Engineer: The most distinctive residue of this site is the glycine at the very end of the target, the molybdopterin synthase sulfur carrier subunit from Thalassotalea. The binder is an antibody Fv, numbered sequentially along each chain.

Target: MAETITIKFFASLREQLDCQDLTLELTQEMKSVQDVKLAIVKRHPNWADALEQSKLLSAVNHNMVSSDHAIAPNDEIAFFPPVTGG

Starting design: VH: EVQLVESGPALVKPTQTLTLTCSFSGFSLSTGPVAVSWIRQPPGKALEWLALILIVDGESYITYSSSLKTRLTISKDTSKSQVVLTMTNMDPVDTATYYCARTPERFIFLAFAFELWGRGTLVTVSS VL: QPVLTQPPSASGTPGQRVTISCSGSSSNLEDNDVSWYQQVPGTAPKLLIYGDDKRPSGVPDRFSGSKSATSASLAISGLQSEDEADYYCAALPYSDGTEPVFGGGTKLTVL

Predicted structure:
């Protein structure tokens, strides 16, 4: 059985992508959250502007993490958009 | 009006677990986006951030201070309008005033800031 | 983890302009939003500046913030006796950071 990860998109990011969640097969190139972002953009090039924002927040299994955080099979990864302060 | 009030024991013995409650009014943790942090300040010393709980779409996302993460647990009780911090294995060096602080939606994803603070509660760790 | 360094003290006389610096242990503050907090002794901190240079409602315009690639500054013009307090900068760590950090604080004395 292929090992997978689950991706969730929140707030305005969900609306920008018109996508709430995504399941990816875990590959050997996907070692970090940053690698996962790059893999999503490769699969959906039209999402690049939204996902390559420098201040995009990330979580793995409900813990906020940096982009260099390691990925394991069955991880749930969440992305949150940058929102300008009011 | 939005308010936060910290409560918990004033005195804790070494090795005990501290439980602190941040009770709030004027906002909700049900859907977010909103975050509540715990920050402490030993007497005469600098502020030290401890933990944060972020609520988005009813889901909780948590960050702990990397140096203290094995000792900390943060959680919420939406029905009671509370955020709770536990800190295990207390030591006299953990004597500090403990604050909770709110980060509302406009300060979460960019321009992060601790917008509103509670008054703080002093916790002394002594045998 | 990045360290935010502030001078431990600063001083000025009423009417003067004073600045308080905040520098990271590495050279890159560009991707981090800096906020500043005032703490009058015996009270909780109060937000003064967010997003490097923005004031929340109720903060006088004599408080201003700025940031360069390597440091941030809080400036107080028209110094008043009630400005005597401790001042803290805070930021998320450089790029990709998720853990807020405070500077060591600066005690401002109004002479």
């Amino acid at each position: 059985m292929a090992e997978t990860i689950t991706i969730k998109f929140f707030a305005s990011l969900r609306e920008q992508l018109d996508c709430q969640d995504l399941t990816l097969e875990l590959t050997q190139e996907m070692k970090s959250v940053q690698d996962v972002k790059l893999a999503i953009v490769k699969r959906h090039p039209n999402w690049a502007d939204a996902l390559e924002q420098s201040k995009l927040l990330s979580a793995v299994n409900h813990n906020m993490v940096s982009s260099d955080h390691a990925i394991a099979p069955n991880d749930e990864i969440a992305f949150f958009p940058p929102v300008t302060g009011g | 009006e939005v308010q936060l009030v910290e409560s918990g024991p004033a005195l804790v013995k070494p090795t005990q677990t501290l439980t602190l409650t941040c009770s709030f009014s004027g906002f909700s943790l049900s859907t977010g986006p909103v975050a509540v942090s715990w920050i402490r300040q030993p007497p005469g010393k600098a502020l030290e951030w401890l933990a944060l709980i972020l609520i988005v779409d009813g889901e909780s996302y948590i960050t702990y201070s990397s140096s203290l993460k094995t000792r900390l647990t943060i959680s919420k009780d939406t029905s009671k309008s509370q955020v709770v911090l536990t800190m295990t294995n207390m030591d006299p060096v953990d004597t500090a005033t403990y604050y909770c602080a709110r980060t509302p939606e406009r300060f979460i994803f960019l321009a992060f800031a601790f917008e509103l603070w509670g008054r703080g509660t002093l916790v002394t760790v002594s045998s | 983890q990045p360290v935010l360094t502030q001078p431990p003290s600063a001083s000025g006389t009423p009417g003067q302009r004073v600045t308080i610096s905040c520098s990271g242990s590495s050279s890159n503050l560009e991707d981090n939003d800096v906020s500043w907090y005032q703490q009058v002794p015996g009270t909780a901190p109060k937000l003064l500046i967010y997003g490097d240079d923005k004031r929340p409602s109720g903060v006088p315009d004599r408080f201003s913030g700025s940031k360069s690639a390597t440091s941030a500054s809080l400036a107080i013009s028209g110094l008043q006796s009630e400005d005597e307090a401790d001042y803290y900068c805070a930021a998320l760590p450089y790029s990709d950071g998720t853990e807020p950090v405070f500077g060591g604080g600066t005690k401002l004395t109004v002479l």

Analyst: Every structure and outcome here comes from computation, with no assay behind it. Each design is compared with the template, the best one so far.

Engineer: What does glutamate in place of light-chain Ser95 do?

Analyst: The calculation is indifferent, and the template stays. Neither side chain makes lasting contact with the target from this CDR-L3 position.

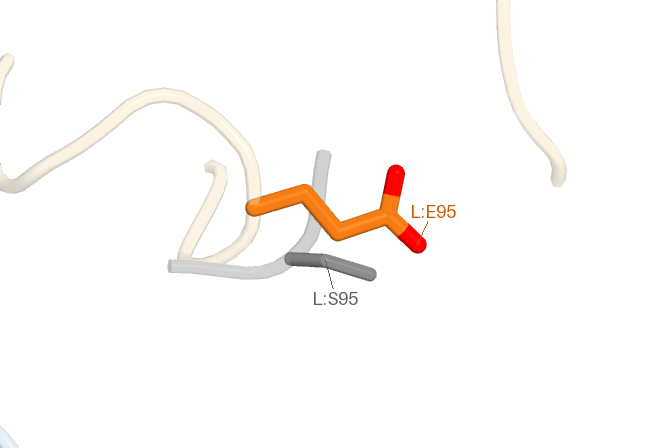
Glutamate in place of light-chain Ser95, with old side chains gray, new ones orange and target residues blue in close-ups, though none is near enough here. Throughout, dashed lines are the polar contacts of just the one model drawn; some don't hold up in repeat predictions, and the text doesn't count them.

Engineer: How about glycine in place of heavy-chain Asp57, tyrosine in place of heavy-chain Glu59 and glycine in place of light-chain Asp33?

Analyst: Together they are predicted to destabilize the complex. The glycines remove two salt bridges, from Asp57 in CDR-H2 to the target's Arg14 and from Asp33 in CDR-L1 to its Lys55. The tyrosine adds a hydrogen bond to the target's Lys8 and packing against its Phe10, apparently too little to compensate.

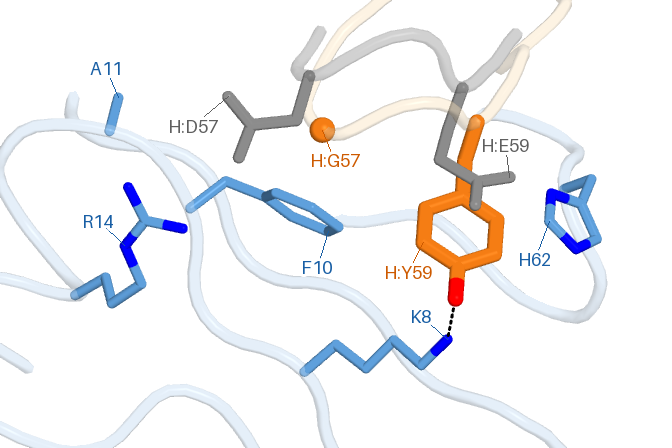
Glycine in place of heavy-chain Asp57 and tyrosine in place of Glu59, with target Lys8, Phe10, Arg14 and His62.

Engineer: And asparagine in place of heavy-chain Asp57, with proline in place of light-chain Asp96?

Analyst: That is a poorer predicted binder, with no reliable placement on the target. Asparagine lacks the charge that pairs with the target's Arg14, and proline cannot copy Asp96's side-chain hydrogen bonding at the target's Ser67. Either could matter.

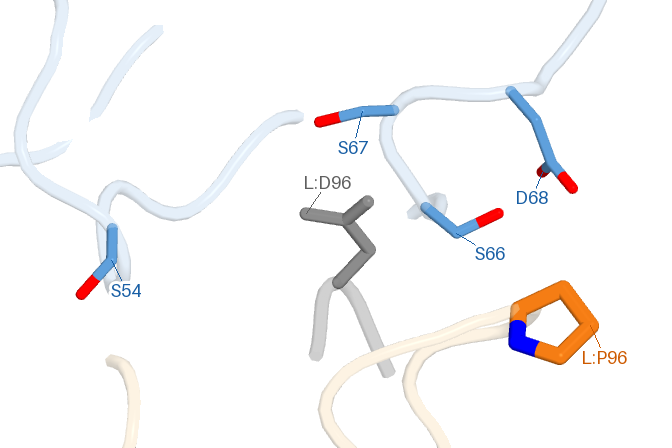
Proline in place of light-chain Asp96, overlaid on the earlier pose, with target Ser66 and Ser67.

Engineer: What about histidine in place of heavy-chain Tyr61?

Analyst: The predicted effect is negative. This CDR-H2 tyrosine lies against the target's Phe10, Ala59, Ala78 and Phe80, all on strands, plus its His62 and Met64. Histidine keeps only Phe10, Met64 and Phe80. A smaller, more polar ring probably suits this greasy patch less, even though heavy-chain Glu59 gains a salt bridge to the target's Lys8.

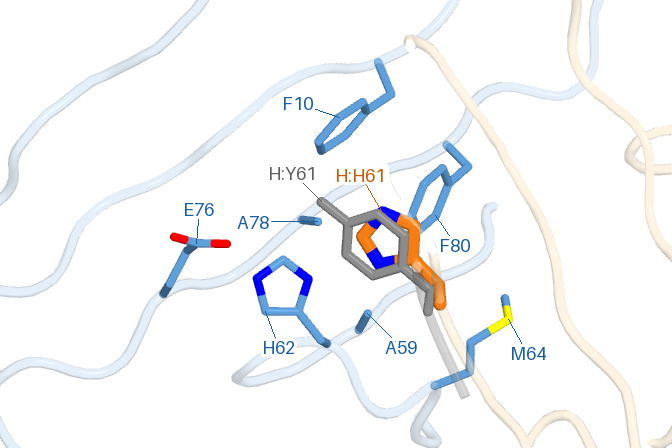
Histidine in place of heavy-chain Tyr61, with target Phe10, Ala59, His62, Met64, Ala78 and Phe80.

Engineer: Suppose we put phenylalanine in place of heavy-chain Asp57 and isoleucine in place of heavy-chain Phe109?

Analyst: The pair is expected to hurt. Position 57 trades its salt bridge for packing against the target's Ala11. In CDR-H3, the shorter isoleucine touches the target's tail from Pro81 to Val83 but no longer reaches its Leu57 or Phe80. The two losses cannot be weighed separately.

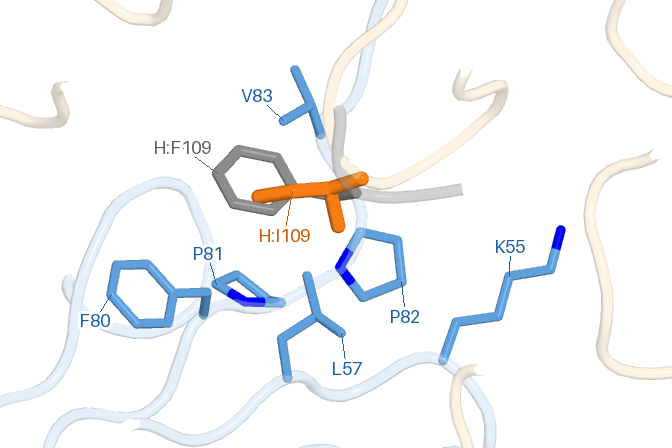
Isoleucine in place of heavy-chain Phe109, with target Leu57, Phe80, Pro81, Pro82 and Val83.

Engineer: What comes of methionine in place of light-chain Gly97 and isoleucine in place of light-chain Thr98?

Analyst: The calculation favors this design, which becomes the template. Glycine had no lasting contact, whereas methionine rests on the target's Val65 and Ser66. Isoleucine keeps threonine's contact with the target's Met64 and exchanges Val65 for Leu57. More nonpolar contact from CDR-L3 plausibly outweighs the loss of light-chain Asp33's salt bridge.

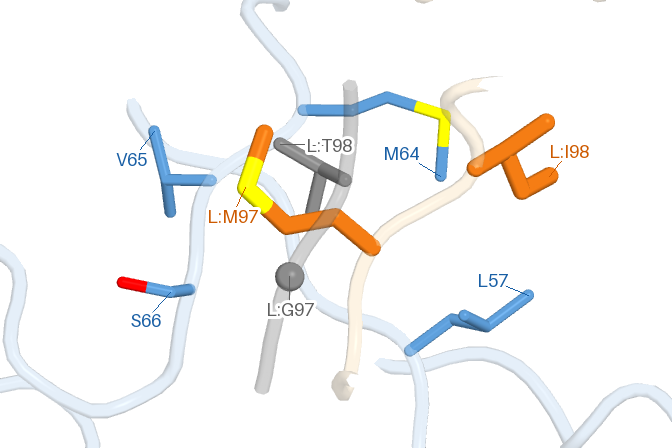
Methionine in place of light-chain Gly97 and isoleucine in place of Thr98, with target Leu57, Met64, Val65 and Ser66.

Engineer: And phenylalanine in place of heavy-chain Leu54?

Analyst: The predicted effect is neutral, so leucine stays. Both hydrophobic side chains reach from CDR-H2 to the target's Phe80, and the ring finds no extra partner.

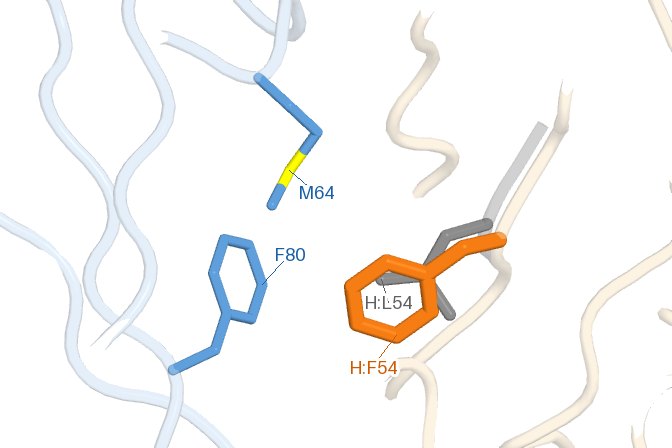
Phenylalanine in place of heavy-chain Leu54, with target Met64 and Phe80.

Engineer: How does tyrosine in place of heavy-chain Val56 fare alongside serine in place of light-chain Asp96?

Analyst: It is strongly disfavored by the calculation. The tyrosine keeps the target's Phe10 and adds its Ala11. Asp96, however, hydrogen-bonded to both the backbone and side chain of the target's Ser67, and serine only grazes that loop. Those bonds are a likely cost, though the bulky tyrosine may contribute.

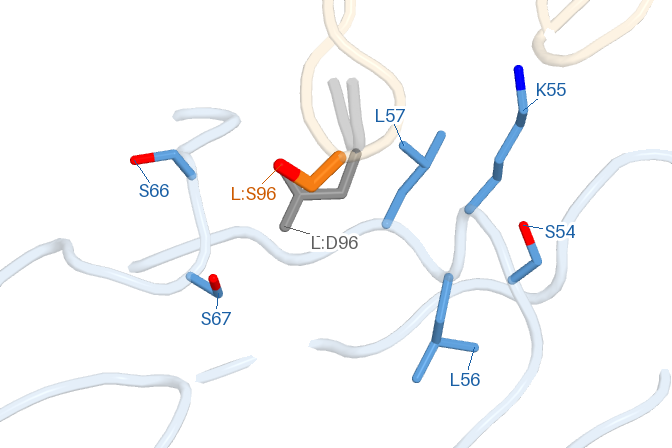
Serine in place of light-chain Asp96, with target Lys55, Ser66 and Ser67.

Engineer: What about glycine in place of heavy-chain Arg106?

Analyst: That is predicted to stabilize the complex, and it enters the template. The arginine had no persistent contact in the previous template, while glycine makes a backbone hydrogen bond to the target's Thr84. The pose shifts, restoring light-chain Asp33's salt bridge but pulling heavy-chain Phe109 off the target's Ala11, Phe80 and Pro81. Glycine's flexibility may let CDR-H3 settle against the tail.

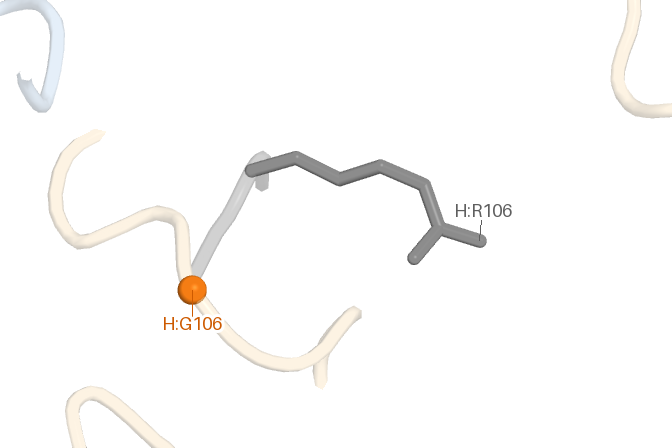
Glycine in place of heavy-chain Arg106, with the old binder overlaid on the new pose and no target residue near enough to draw.

Engineer: And methionine in place of heavy-chain Tyr61?

Analyst: The prediction hardly changes, and tyrosine stays. Methionine covers the target's Phe10, His62, Met64 and Phe80 but misses its Ala59 and Ala78. Histidine missed those alanines too, which suggests that nonpolar character matters more than touching them.

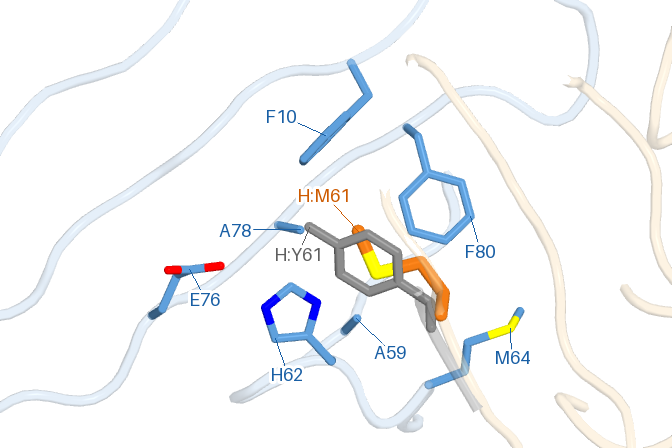
Methionine in place of heavy-chain Tyr61, with target Phe10, Ala59, His62, Met64, Ala78 and Phe80.

Engineer: Take asparagine in place of Leu54, lysine in place of Glu59 and tyrosine in place of Ser60, all heavy-chain.

Analyst: The predicted effect is strongly negative. Asparagine gives up leucine's packing on the target's Met64. Lysine moves from the target's His62 to its Phe10, and may be repelled by its Lys8. Position 60 keeps its backbone hydrogen bond to His62, so suspicion falls more on the other two, though none is isolated.

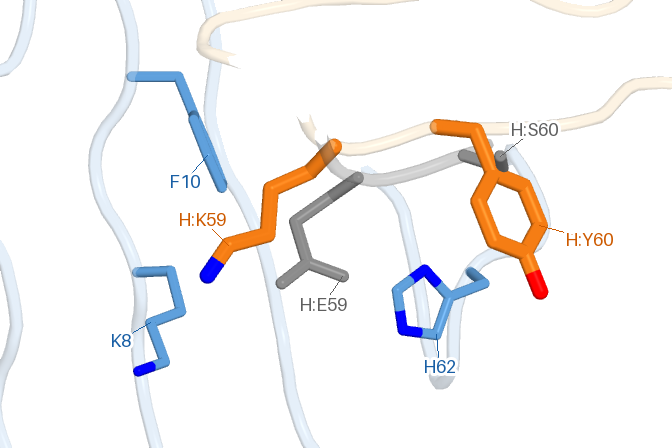
Lysine in place of heavy-chain Glu59 and tyrosine in place of Ser60, with target Lys8, Phe10 and His62.

Engineer: What does aspartate in place of heavy-chain Tyr61 do?

Analyst: It makes a much poorer predicted binder, with no dependable pose. A short, charged side chain would leave the target's Phe10 and Phe80 poorly covered, and burying a carboxylate there is probably costly.

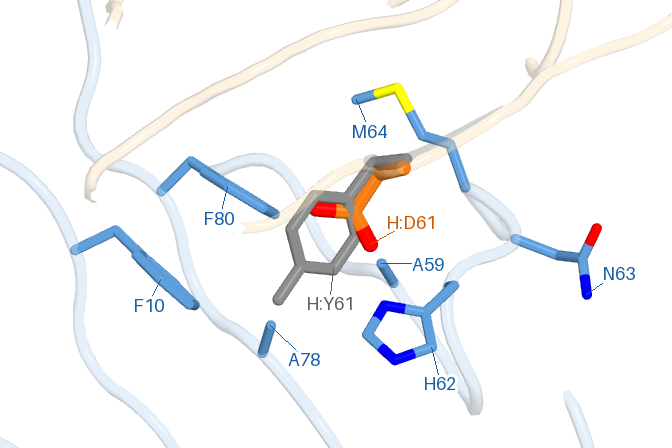
Aspartate in place of heavy-chain Tyr61, with target Phe10, Ala59, His62, Ala78 and Phe80.

Engineer: What if we combine phenylalanine in place of both heavy-chain Leu54 and Tyr61 with glutamate in place of light-chain Ser95?

Analyst: The combination is expected to help, and all three are carried forward. Phe61 keeps the tyrosine's partners and adds the target's Met64, while Phe54 moves from Met64 to its Phe80. Glu95 only brushes the target from Ser54 to Leu57. Dropping the hydroxyl may suit the nonpolar patch, but although the other two substitutions were neutral on earlier templates, Phe61 alone is untested.

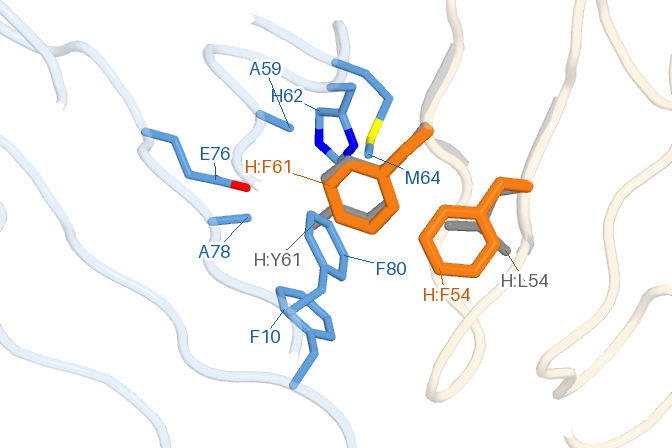
Phenylalanine in place of heavy-chain Leu54 and Tyr61, with target Phe10, His62, Met64 and Phe80.

Engineer: How about leucine in place of heavy-chain Phe107, isoleucine in place of heavy-chain Leu110 and glutamate in place of light-chain Lys54?

Analyst: This is a better predicted binder and the new template. The direct contacts don't explain why. In CDR-H3, position 107 loses the target's Val83, and position 110 goes from packing on its Pro82 and Val83 to skimming the tail. The CDR-L2 position has no stable contact either way. The benefit may be indirect, since heavy-chain Val56 and Phe109 gain the target's Ala11, and heavy-chain Phe54 gains its Met64.

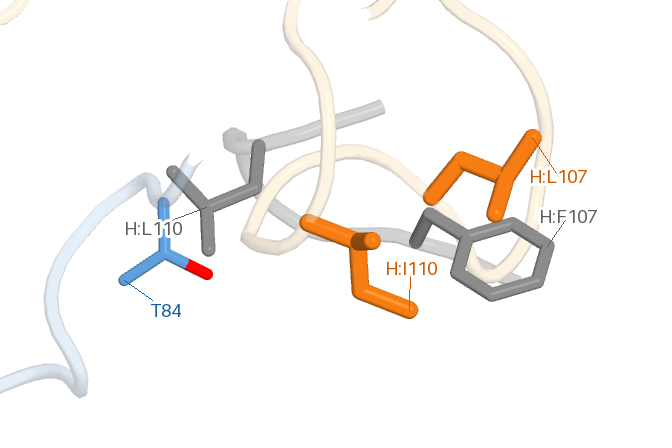
Leucine in place of heavy-chain Phe107 and isoleucine in place of Leu110, with target Thr84 and the old binder overlaid on the new pose.

Engineer: And methionine in place of heavy-chain Phe61, tryptophan in place of heavy-chain Ile110 and tyrosine in place of light-chain Met97?

Analyst: They are predicted to destabilize the complex greatly. Methionine again misses the target's Ala59 and Ala78, and tyrosine loses its Met64 and Val65. Tryptophan hydrogen-bonds to the target's Pro82 backbone, but the pose shifts and heavy-chain Glu59 loses its salt bridge to Lys8. Methionine was tolerated earlier, so the large rings may be the problem.

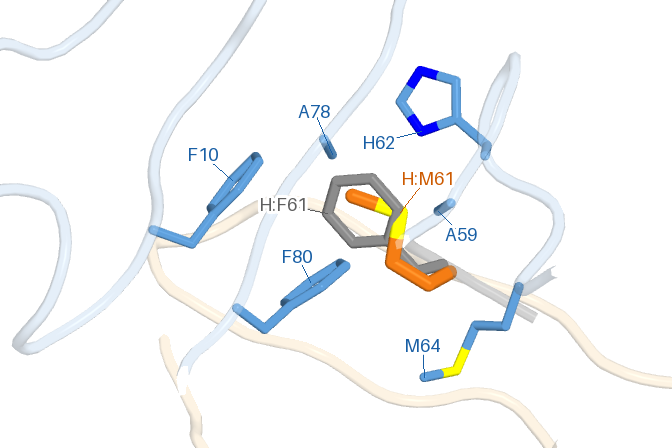
Methionine in place of heavy-chain Phe61, with target Phe10, Ala59, His62, Met64, Ala78 and Phe80.

Engineer: What about isoleucine in place of heavy-chain Phe61, with tyrosine in place of both heavy-chain Phe109 and light-chain Glu95?

Analyst: The calculation disfavors that heavily. In a shifted pose, isoleucine loses the target's Phe10, His62 and Ala78. Tyr109 touches only the target's Pro82, leaving its Ala11, Leu57, Phe80 and Pro81, and Tyr95 lacks glutamate's hydrogen bond to its Ser54. Any of these losses could contribute.

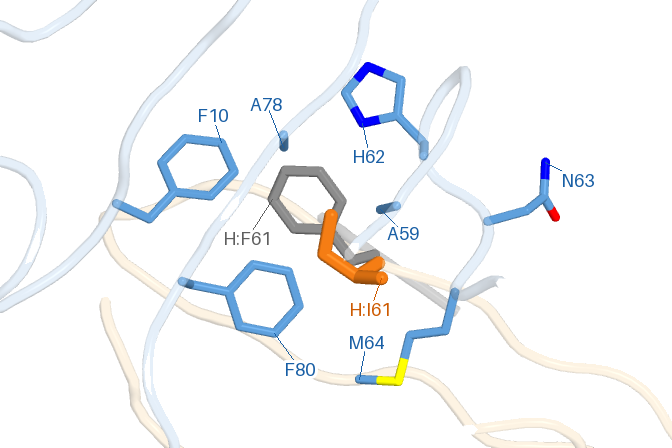
Isoleucine in place of heavy-chain Phe61, with target Phe10, Ala59, His62, Met64, Ala78 and Phe80.

Engineer: And histidine in place of Asp57, isoleucine in place of Glu59 and tyrosine in place of Phe112, all heavy-chain?

Analyst: That is expected to hurt badly. Histidine keeps a hydrogen bond to the target's Ala11 backbone, but the salt bridges to its Arg14 and Lys8 both disappear, and the pose moves. Position 112 in CDR-H3 loses only a faint touch on the target's Val83. Losing the two acids is the likeliest cause, even though Glu59 sat near the target's like-charged Glu76.

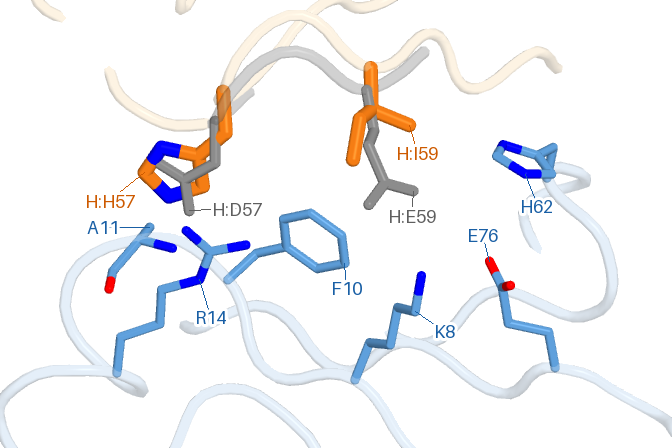
Histidine in place of heavy-chain Asp57 and isoleucine in place of Glu59, with target Lys8, Phe10, Ala11, Arg14 and Glu76.

Engineer: Which design comes out best overall?

Analyst: The template with heavy-chain Phe54, Phe61, Gly106, Leu107 and Ile110 and light-chain Glu54, Glu95, Met97 and Ile98. It is a far better predicted binder than the start, with a confidently modelled interface.

Its sequence: VH: EVQLVESGPALVKPTQTLTLTCSFSGFSLSTGPVAVSWIRQPPGKALEWLALIFIVDGESFITYSSSLKTRLTISKDTSKSQVVLTMTNMDPVDTATYYCARTPEGLIFIAFAFELWGRGTLVTVSS VL: QPVLTQPPSASGTPGQRVTISCSGSSSNLEDNDVSWYQQVPGTAPKLLIYGDDERPSGVPDRFSGSKSATSASLAISGLQSEDEADYYCAALPYEDMIEPVFGGGTKLTVL

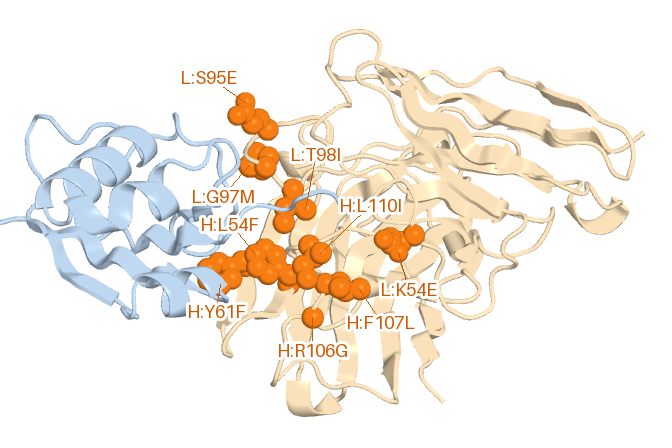
The final complex, with the target pale blue, the binder pale orange and side chains that differ from the start as orange spheres.

Engineer: So what does this target want from a binder?

Analyst: The predictions favor hydrophobic cover over the target's Phe10, Leu57, Met64 and Phe80. Heavy-chain position 61 is central, taking phenylalanine or tyrosine and, in one setting, methionine. Heavy-chain Phe54, Val56 and Phe109 and light-chain Met97 and Ile98 extend that cover. Heavy-chain Ser60 and Ile62 hydrogen-bond through their backbones to the target's His62 loop, and glycine at heavy-chain 106 is favored beside its tail.

At the rim, the predictions favor acids: heavy-chain Asp57 for the target's Arg14, heavy-chain Glu59 for its Lys8 and light-chain Asp96 for its Ser67. They argue against histidine or aspartate at heavy-chain 61. They also argue against replacing those acids or heavy-chain Phe109, though that evidence comes only from combined substitutions.